The target is a Rid family hydrolase from Pseudomonadota, and the sequence shown may be one domain of it.

Target sequence: MESDDISLQTECVLNKIKGILESSGYAIDDVIQSRLYLTEIEEWQQVARIHGHYFRDSRPAFTLLHVLPFPEKKMKVAIDIVAKKRQVAINE

Starting antibody Fv, VH and VL: VH: EVHLVESGGGLVQPGRSLRLSCAASGFTFSRHTMHWVRQAPGKGLEWVSDILAVSGRAGYADSVKGRFTVSRDNAKNSLYLQMNSLRGEDTAIYYCAKESIGDKKGGDVYLDVWGQGTTVTVSS VL: DIQMTQSPILLSASVGDRVTITCRASQSISSYLNWYQQRTNGSPRLLIYAASKLQSGVPSRFSGSGSGTDFTLTINSLQPDDEADYYCQQYEDYSPMTFGAGTRLEIK

Modelled complex:
Amino acid sequence: MESDDISLQTECVLNKIKGILESSGYAIDDVIQSRLYLTEIEEWQQVARIHGHYFRDSRPAFTLLHVLPFPEKKMKVAIDIVAKKRQVAINE
Amino acid sequence: EVHLVESGGGLVQPGRSLRLSCAASGFTFSRHTMHWVRQAPGKGLEWVSDILAVSGRAGYADSVKGRFTVSRDNAKNSLYLQMNSLRGEDTAIYYCAKESIGDKKGGDVYLDVWGQGTTVTVSS
Amino acid sequence: DIQMTQSPILLSASVGDRVTITCRASQSISSYLNWYQQRTNGSPRLLIYAASKLQSGVPSRFSGSGSGTDFTLTINSLQPDDEADYYCQQYEDYSPMTFGAGTRLEIK
């Protein structure tokens, strides 16, 4: 149902990433690079729209890749990110 | 048949609050990004806010940021707009609008269904 | 934010005329542009999406063209029911949606 919808999967993945960032003292605006891995490349515009909503302010370096199926059969999208703290304060 | 029905408009004094509702029917509400768009008397359309389907992540126009809060209840097929610290320039008809999903090829985005609007008047 | 400049603000024409409304974006929006119609006392209605694709149920006398920053809406054989306000709207992924200020089309 919603697990088969790439847009809904993208929201779920980005929301989990946001939570992980916050638990580590980062914010979504600290993201400088994002990579999106799609099993169905024709669906890229739906994914890019959701991604854009999350990253309107930071506008990270953005790479979109077509990949073979993941081990989890219903999974259509995976996302990784790199974040870096701004020069105002640097914490580890 | 797809329907959006706004309610909760009225006459309010500056600085007060008002809560708008939008009741949705005829589609799977929980799959769609939803929008609020307003129109001041004799003026054009102004985008106000959106809210994503699952996460509840929201965006706002600069003119309302910090004062308005959009929310949704997917179990009740309802969209809400909490409007605080109202100003004269917030006087408008407020429309709720449904974003298209797009087909798997293309992913085109538009507001395909609009409600009839609810009028908010903020007297100076 | 991406600003949409729409012209003319007011257009007056006769039934049967061909009319053109233009919309310019402050930066490239590719073909991510929609056109809406709003009749007096009515809600907005989608006419054209993706710059040039005609929405289901919209008469073929409406057409859209353009890409990048410059876009046009054309009505080829103006009908009385076409009297309305017309709005362009961009949906670029990193920008909130924005509308043009509108064009009022009056029928003589």

Every structure here is a computed model, and every change in binding is judged by a structure prediction model's view of the interface, not by a lab experiment.

## VH Gly107→Asn

The first candidate carries the mutation Gly107→Asn in CDR-H3, counting residues sequentially along the VH chain. It is predicted to be neutral, so the starting design remains the current lead. Gly107 has no side chain to offer and only grazes the target's Gln45 and Gln46. Asn107 reaches a little further, towards the target's Glu42 and Glu43 as well, but these contacts are just as light. The likely reason for the flat result is that a small polar side chain finds nothing firm to hold at this spot.

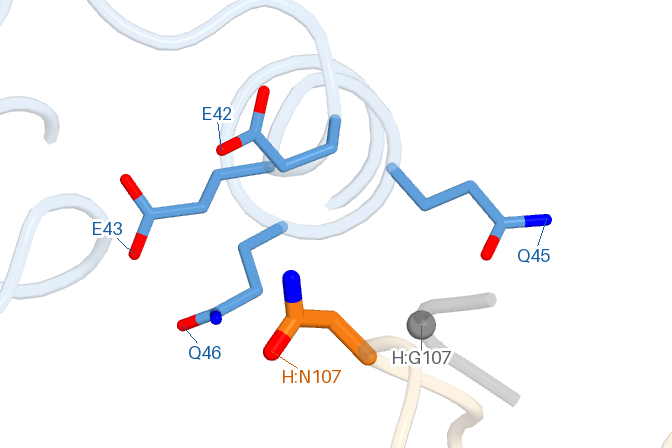
Close-up of VH Gly107→Asn, with the old side chain in gray, the new one in orange, and the target's Glu42, Glu43, Gln45 and Gln46 in blue. Throughout, dashed lines are the polar contacts of just the one model drawn; the description keeps to bonds found in a majority of the models.

## VH Leu52→Val

This mutation, in CDR-H2, is predicted to be strongly deleterious, and the current lead stays in place. Leu52 rests against four target residues: Glu11, Ile50, His53 and Tyr54. With Val52, the model no longer settles on a placement it trusts, so there are no new contacts worth reading. Valine is also nonpolar but shorter, and the loss probably reflects a side chain too small to fill the space leucine occupies.

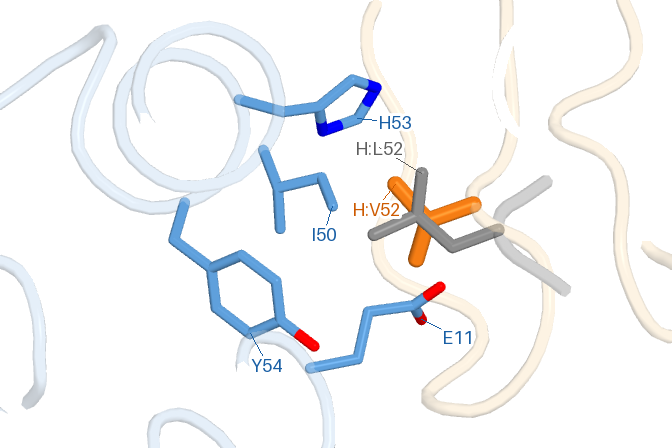
Close-up of VH Leu52→Val with the target's Glu11, Ile50, His53 and Tyr54.

## VL Ser95→Gly

Removing the small side chain of Ser95, in CDR-L3, gives lower predicted affinity, and the candidate is set aside. Ser95 itself makes only slight contact with the target's Arg56, and Gly95 does much the same with Arg49 and Arg56. The larger differences are next door. VL Tyr94 loses its contact with the target's Phe55 and its backbone hydrogen bond to Arg59, while VH Ser55 loses contact with Asn15. VH Asp50 does gain a salt bridge with Arg49. Glycine is more flexible than serine, which may leave this loop less able to hold Tyr94 in place.

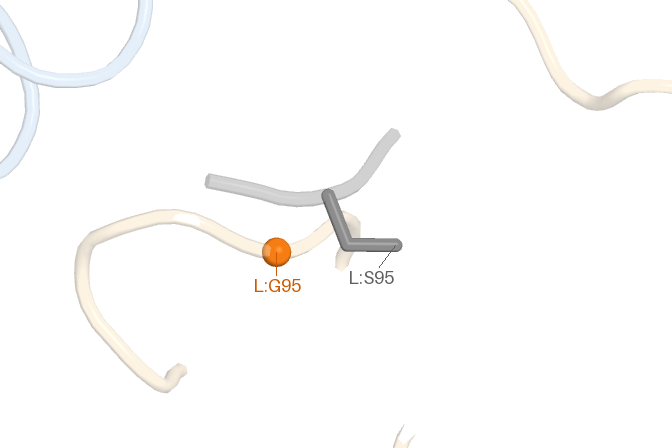
Close-up of VL Ser95→Gly, where no target residue is close enough to be drawn.

## VH Leu52→Phe

A second mutation at VH position 52 puts a larger, aromatic side chain where leucine sits. The modelled interaction gets much weaker, and the current lead is unchanged. As with valine, the model finds no placement it can stand behind, so the contacts of Phe52 can't be compared with leucine's hold on Glu11, Ile50, His53 and Tyr54. Since a smaller and a bulkier nonpolar residue both fail in the model, the site appears to be sensitive to size, not just to greasiness.

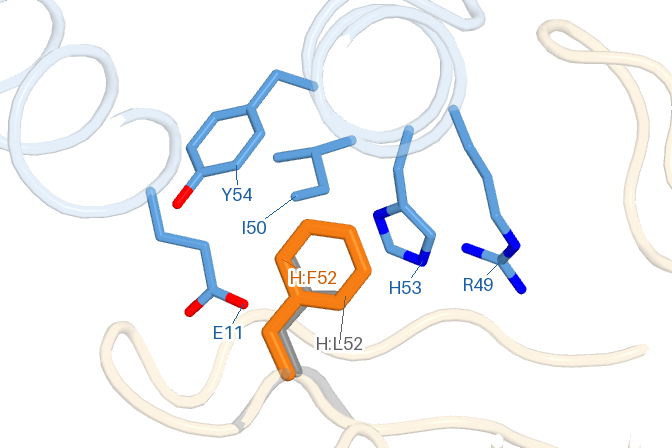
Close-up of VH Leu52→Phe with the target's Glu11, Arg49, Ile50, His53 and Tyr54.

## VL Pro96→Tyr

This CDR-L3 mutation brings a predicted gain, and the candidate becomes the current lead. Pro96 only brushes the target's Arg56. Tyr96 lies against Arg56 and adds a hydrogen bond to the target's Asp57. Nearby, VL Tyr94 exchanges its contact with Arg59 for contacts with His51 and Arg56, and VH Ile101 now touches Gln46. A plausible reason for the gain is that tyrosine combines a broad ring with a polar hydroxyl, and proline has neither.

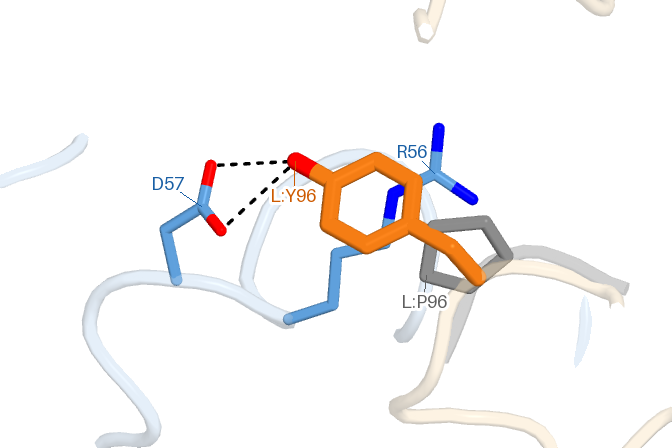
Close-up of VL Pro96→Tyr with the target's Arg56 and Asp57.

## VL Asp93→Leu

Swapping this CDR-L3 acid for a nonpolar residue is predicted to make no real difference, so the lead with Tyr96 stands. Asp93 touches the target's Ala48 and Arg49, while Leu93 keeps only Arg49. VL Tyr94 also gives up its contact with Arg56. The mutation removes a negative charge close to a target arginine, and whatever that costs may be offset by leucine's nonpolar surface.

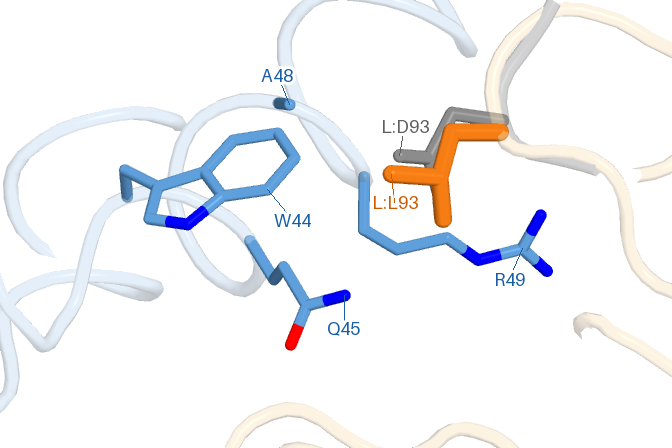
Close-up of VL Asp93→Leu with the target's Trp44, Gln45, Ala48 and Arg49.

## VH Arg57→His

Here predicted affinity is higher, and this CDR-H2 mutation joins Tyr96 in the current lead. The side chain of Arg57 hydrogen-bonds to the backbone of the target's His53 and Tyr54 and lies against both. His57 still touches those two residues, adds contact with Lys18, and keeps one hydrogen bond, to His53. The gain comes despite losses elsewhere: VH Ile101 leaves Gln46, VL Asp93 leaves Arg49, and VL Tyr94 leaves Arg56. One possible reason is that histidine's aromatic ring suits a surface made of His53 and Tyr54.

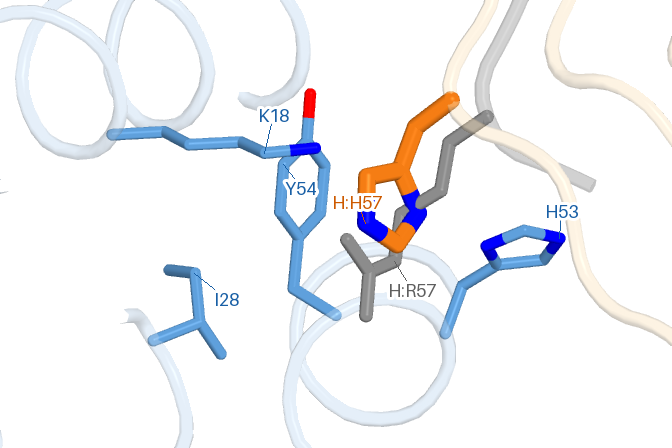
Close-up of VH Arg57→His with the target's Lys18, Ile28, His53 and Tyr54.

## VH Val54→Leu

Lengthening this nonpolar CDR-H2 side chain is predicted to be neutral, and the current lead doesn't change. Val54 sits against the target's Leu8, whereas Leu54 sits against Glu11. The backbone hydrogen bond from position 54 to Glu11 is present in both. That shared bond, which doesn't depend on the side chain, may be why the exchange matters so little.

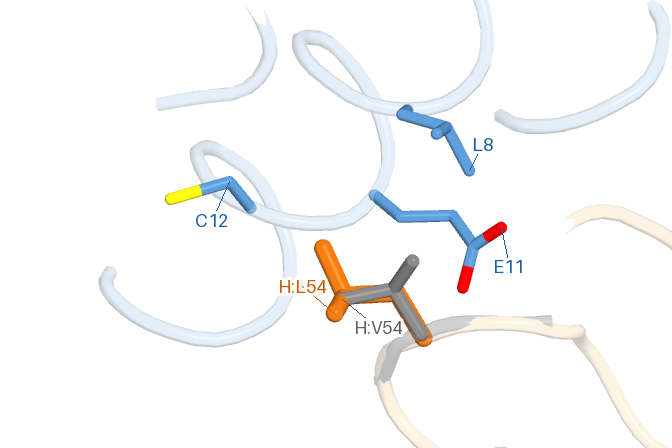
Close-up of VH Val54→Leu with the target's Leu8, Glu11 and Cys12.

## VL Tyr32→Arg

This mutation lies in CDR-L1, and the model sees no meaningful change in binding, so the lead is kept. Tyr32 makes a hydrogen bond to the target's Gln45. Arg32 loses it and has only light contact with Trp44 and Gln45. Losing a hydrogen bond without a predicted penalty suggests that this one contributes little.

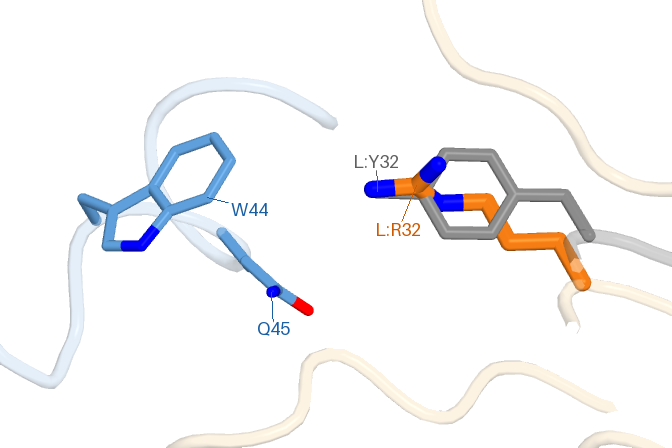
Close-up of VL Tyr32→Arg with the target's Trp44 and Gln45.

## VL Asp93→Leu, on the newer lead

The same mutation returns, now with VH His57 in the background. This time it is predicted to stabilize the complex, and the candidate becomes the current lead. In this background Asp93 has only slight contact with the target's Ala48, Arg49, Gly52 and His53. Leu93 settles against Trp44, Gln45 and Arg49. The backbones of VH Gly107 and VL Tyr91 each gain a hydrogen bond to Arg49, and Tyr91 also comes into contact with it. In exchange, VH Glu99 loses its salt bridge with Arg49, and VL Tyr94 loses Phe55. Leucine's nonpolar contact with Trp44, absent in the earlier attempt, may account for part of the difference.

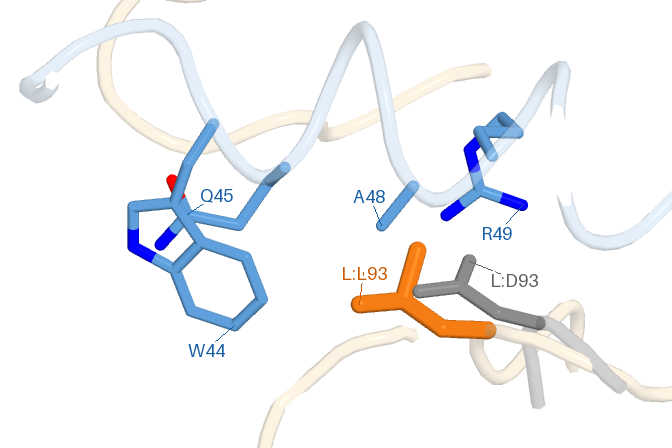
Close-up of VL Asp93→Leu in the newer lead, with the target's Trp44, Gln45, Ala48 and Arg49.

## VH Leu52→Lys

Placing a positive charge at VH position 52 gives a large predicted loss, and the lead holds. Leu52 now touches the target's Glu11, Ile50 and His53. Lys52 keeps Glu11 and His53 but drops Ile50, and no salt bridge with Glu11 appears. Contacts also vanish between VH Ser55 and Glu11, VL Leu93 and Gln45, and VL Tyr94 and Ala48. A charged side chain is probably a poor substitute where leucine meets the nonpolar Ile50.

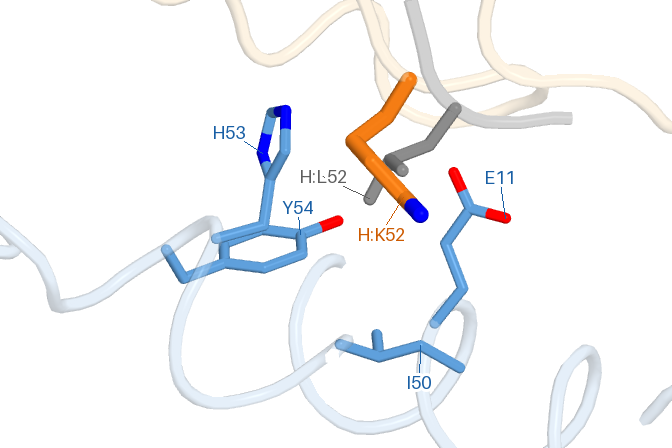
Close-up of VH Leu52→Lys with the target's Glu11, Ile50, His53 and Tyr54.

## VL Tyr94→Phe

This CDR-L3 mutation removes a single hydroxyl group, and it is predicted to destabilize the complex, so the lead stays. Tyr94 hydrogen-bonds to the target's His51 and touches Ala48, His51, Gly52 and Arg56. Phe94 retains Ala48 and picks up Phe62, but loses the other three contacts and the bond to His51. The backbone hydrogen bond to Arg59 survives. Phenylalanine cannot replace the hydroxyl's polar interaction, which likely explains at least part of the loss.

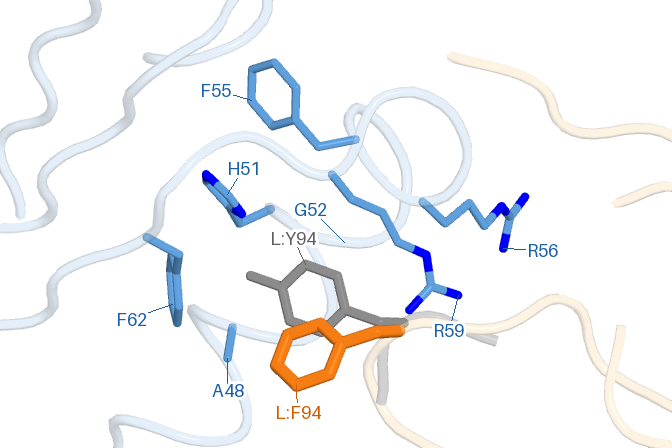
Close-up of VL Tyr94→Phe with the target's Ala48, His51, Gly52, Phe55, Arg56, Arg59 and Phe62.

## VH Gly106→Arg

Even a change from the smallest residue to a long, charged one is predicted to be neutral at this CDR-H3 position, and the lead remains. Gly106 and Arg106 both make only passing contact with the target's Gln45. The new side chain apparently finds no partner for its charge.

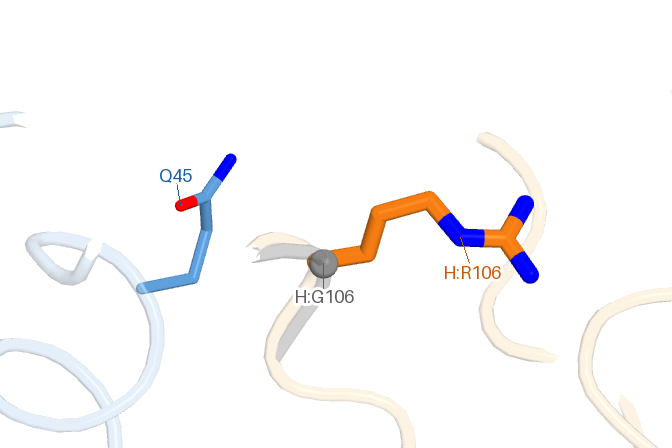
Close-up of VH Gly106→Arg with the target's Gln45.

## VL Tyr91→Phe

The modelled interaction gets weaker when this CDR-L3 tyrosine loses its hydroxyl, and the lead is retained. Phe91 still touches the target's Arg49, but the backbone hydrogen bond from position 91 is gone, as is the one from VH Gly107. VL Leu93 leaves Trp44 and VL Tyr94 leaves Arg56. VH Asp50 and Glu99 both gain salt bridges with Arg49, evidently without making up the difference. Tyr91's hydroxyl has no listed contact with the target, so the contacts show a rearrangement but not its cause.

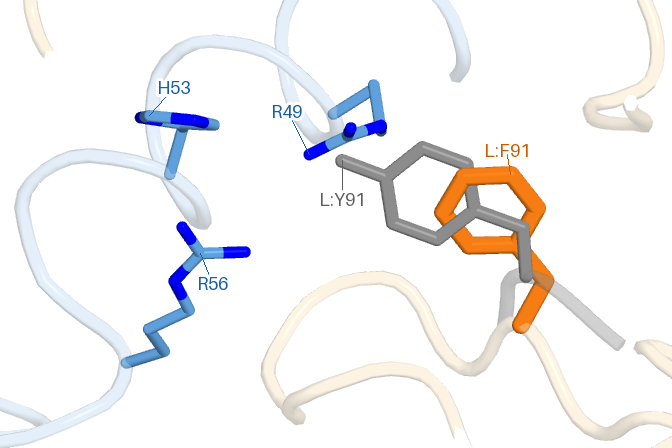
Close-up of VL Tyr91→Phe with the target's Arg49, His53 and Arg56.

## VL Leu93→Asn

Returning a polar residue to VL position 93 produces a predicted loss, and the lead keeps its leucine. Asn93 touches the target's Ala48 and Arg49 but gives up Trp44 and Gln45. The backbone hydrogen bonds from VH Gly107 and VL Tyr91 to Arg49 disappear too, along with Tyr91's contact there. VH Glu99 regains its salt bridge with Arg49, and VL Tyr94 regains Phe55. Asparagine's polar side chain is probably a weaker match for Trp44 than leucine's.

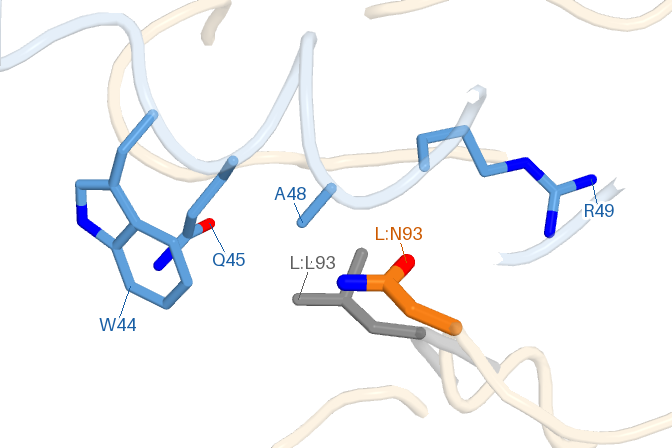
Close-up of VL Leu93→Asn with the target's Trp44, Gln45, Ala48 and Arg49.

## VH Leu52→Met

Methionine is nonpolar and close to leucine in size, yet predicted affinity is lower and the lead is unchanged. Met52 touches the same target residues as Leu52: Glu11, Ile50 and His53. The only listed loss is VL Tyr94's contact with Arg56, some way from the mutation. The contacts don't really explain this result, though methionine's more flexible chain may fit less well.

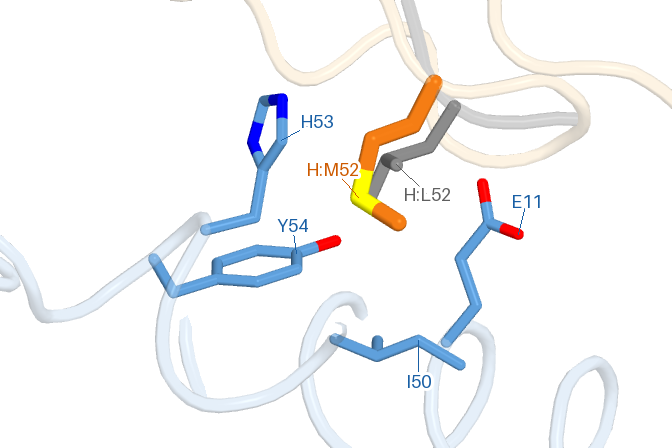
Close-up of VH Leu52→Met with the target's Glu11, Ile50, His53 and Tyr54.

## The final design and what this target wants

The best design overall is the lead that carries VL Pro96→Tyr + VH Arg57→His + VL Asp93→Leu. Its modelled interaction is far stronger than that of the starting antibody.

Final design, VH and VL: VH: EVHLVESGGGLVQPGRSLRLSCAASGFTFSRHTMHWVRQAPGKGLEWVSDILAVSGHAGYADSVKGRFTVSRDNAKNSLYLQMNSLRGEDTAIYYCAKESIGDKKGGDVYLDVWGQGTTVTVSS VL: DIQMTQSPILLSASVGDRVTITCRASQSISSYLNWYQQRTNGSPRLLIYAASKLQSGVPSRFSGSGSGTDFTLTINSLQPDDEADYYCQQYELYSYMTFGAGTRLEIK

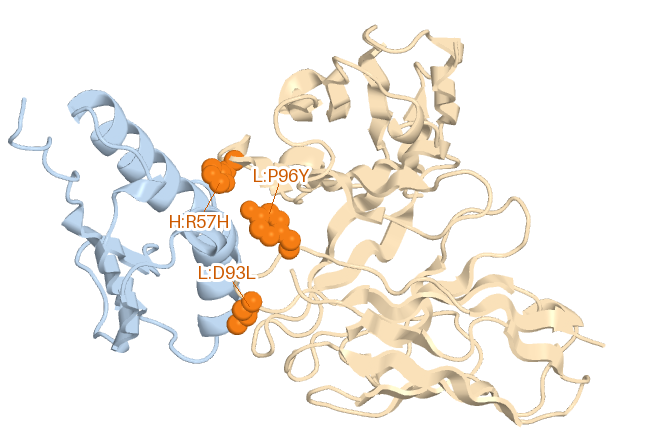
The whole final complex, with the target in pale blue, the binder in pale orange, and the side chains that differ from the start as orange spheres.

The predictions favor a binder that fits CDR-H2 closely against the target's Glu11, Ile50, His53 and Tyr54. VH position 52 is the most demanding site tested: it wants leucine, and valine, phenylalanine, lysine and methionine all lose. Next to it, VH 57 favors histidine over arginine, while VH 54 accepts either valine or leucine.

CDR-L3 carries the other half. Tyrosine is favored at VL 91 and 94, where phenylalanine is predicted to be worse, and at VL 96, where it meets Arg56 and Asp57. Serine is preferred to glycine at VL 95. At VL 93, a nonpolar leucine that reaches Trp44 looks best, but its benefit depends on context: it appears only in the lead that already has VH His57.

The mutations tried at VH 106, VH 107 and VL 32 change little, so these look like poor places to seek affinity, though other residues there remain untested. The main things to avoid are resizing or charging VH 52, stripping the hydroxyls from VL 91 and 94, and loosening VL 95 with glycine.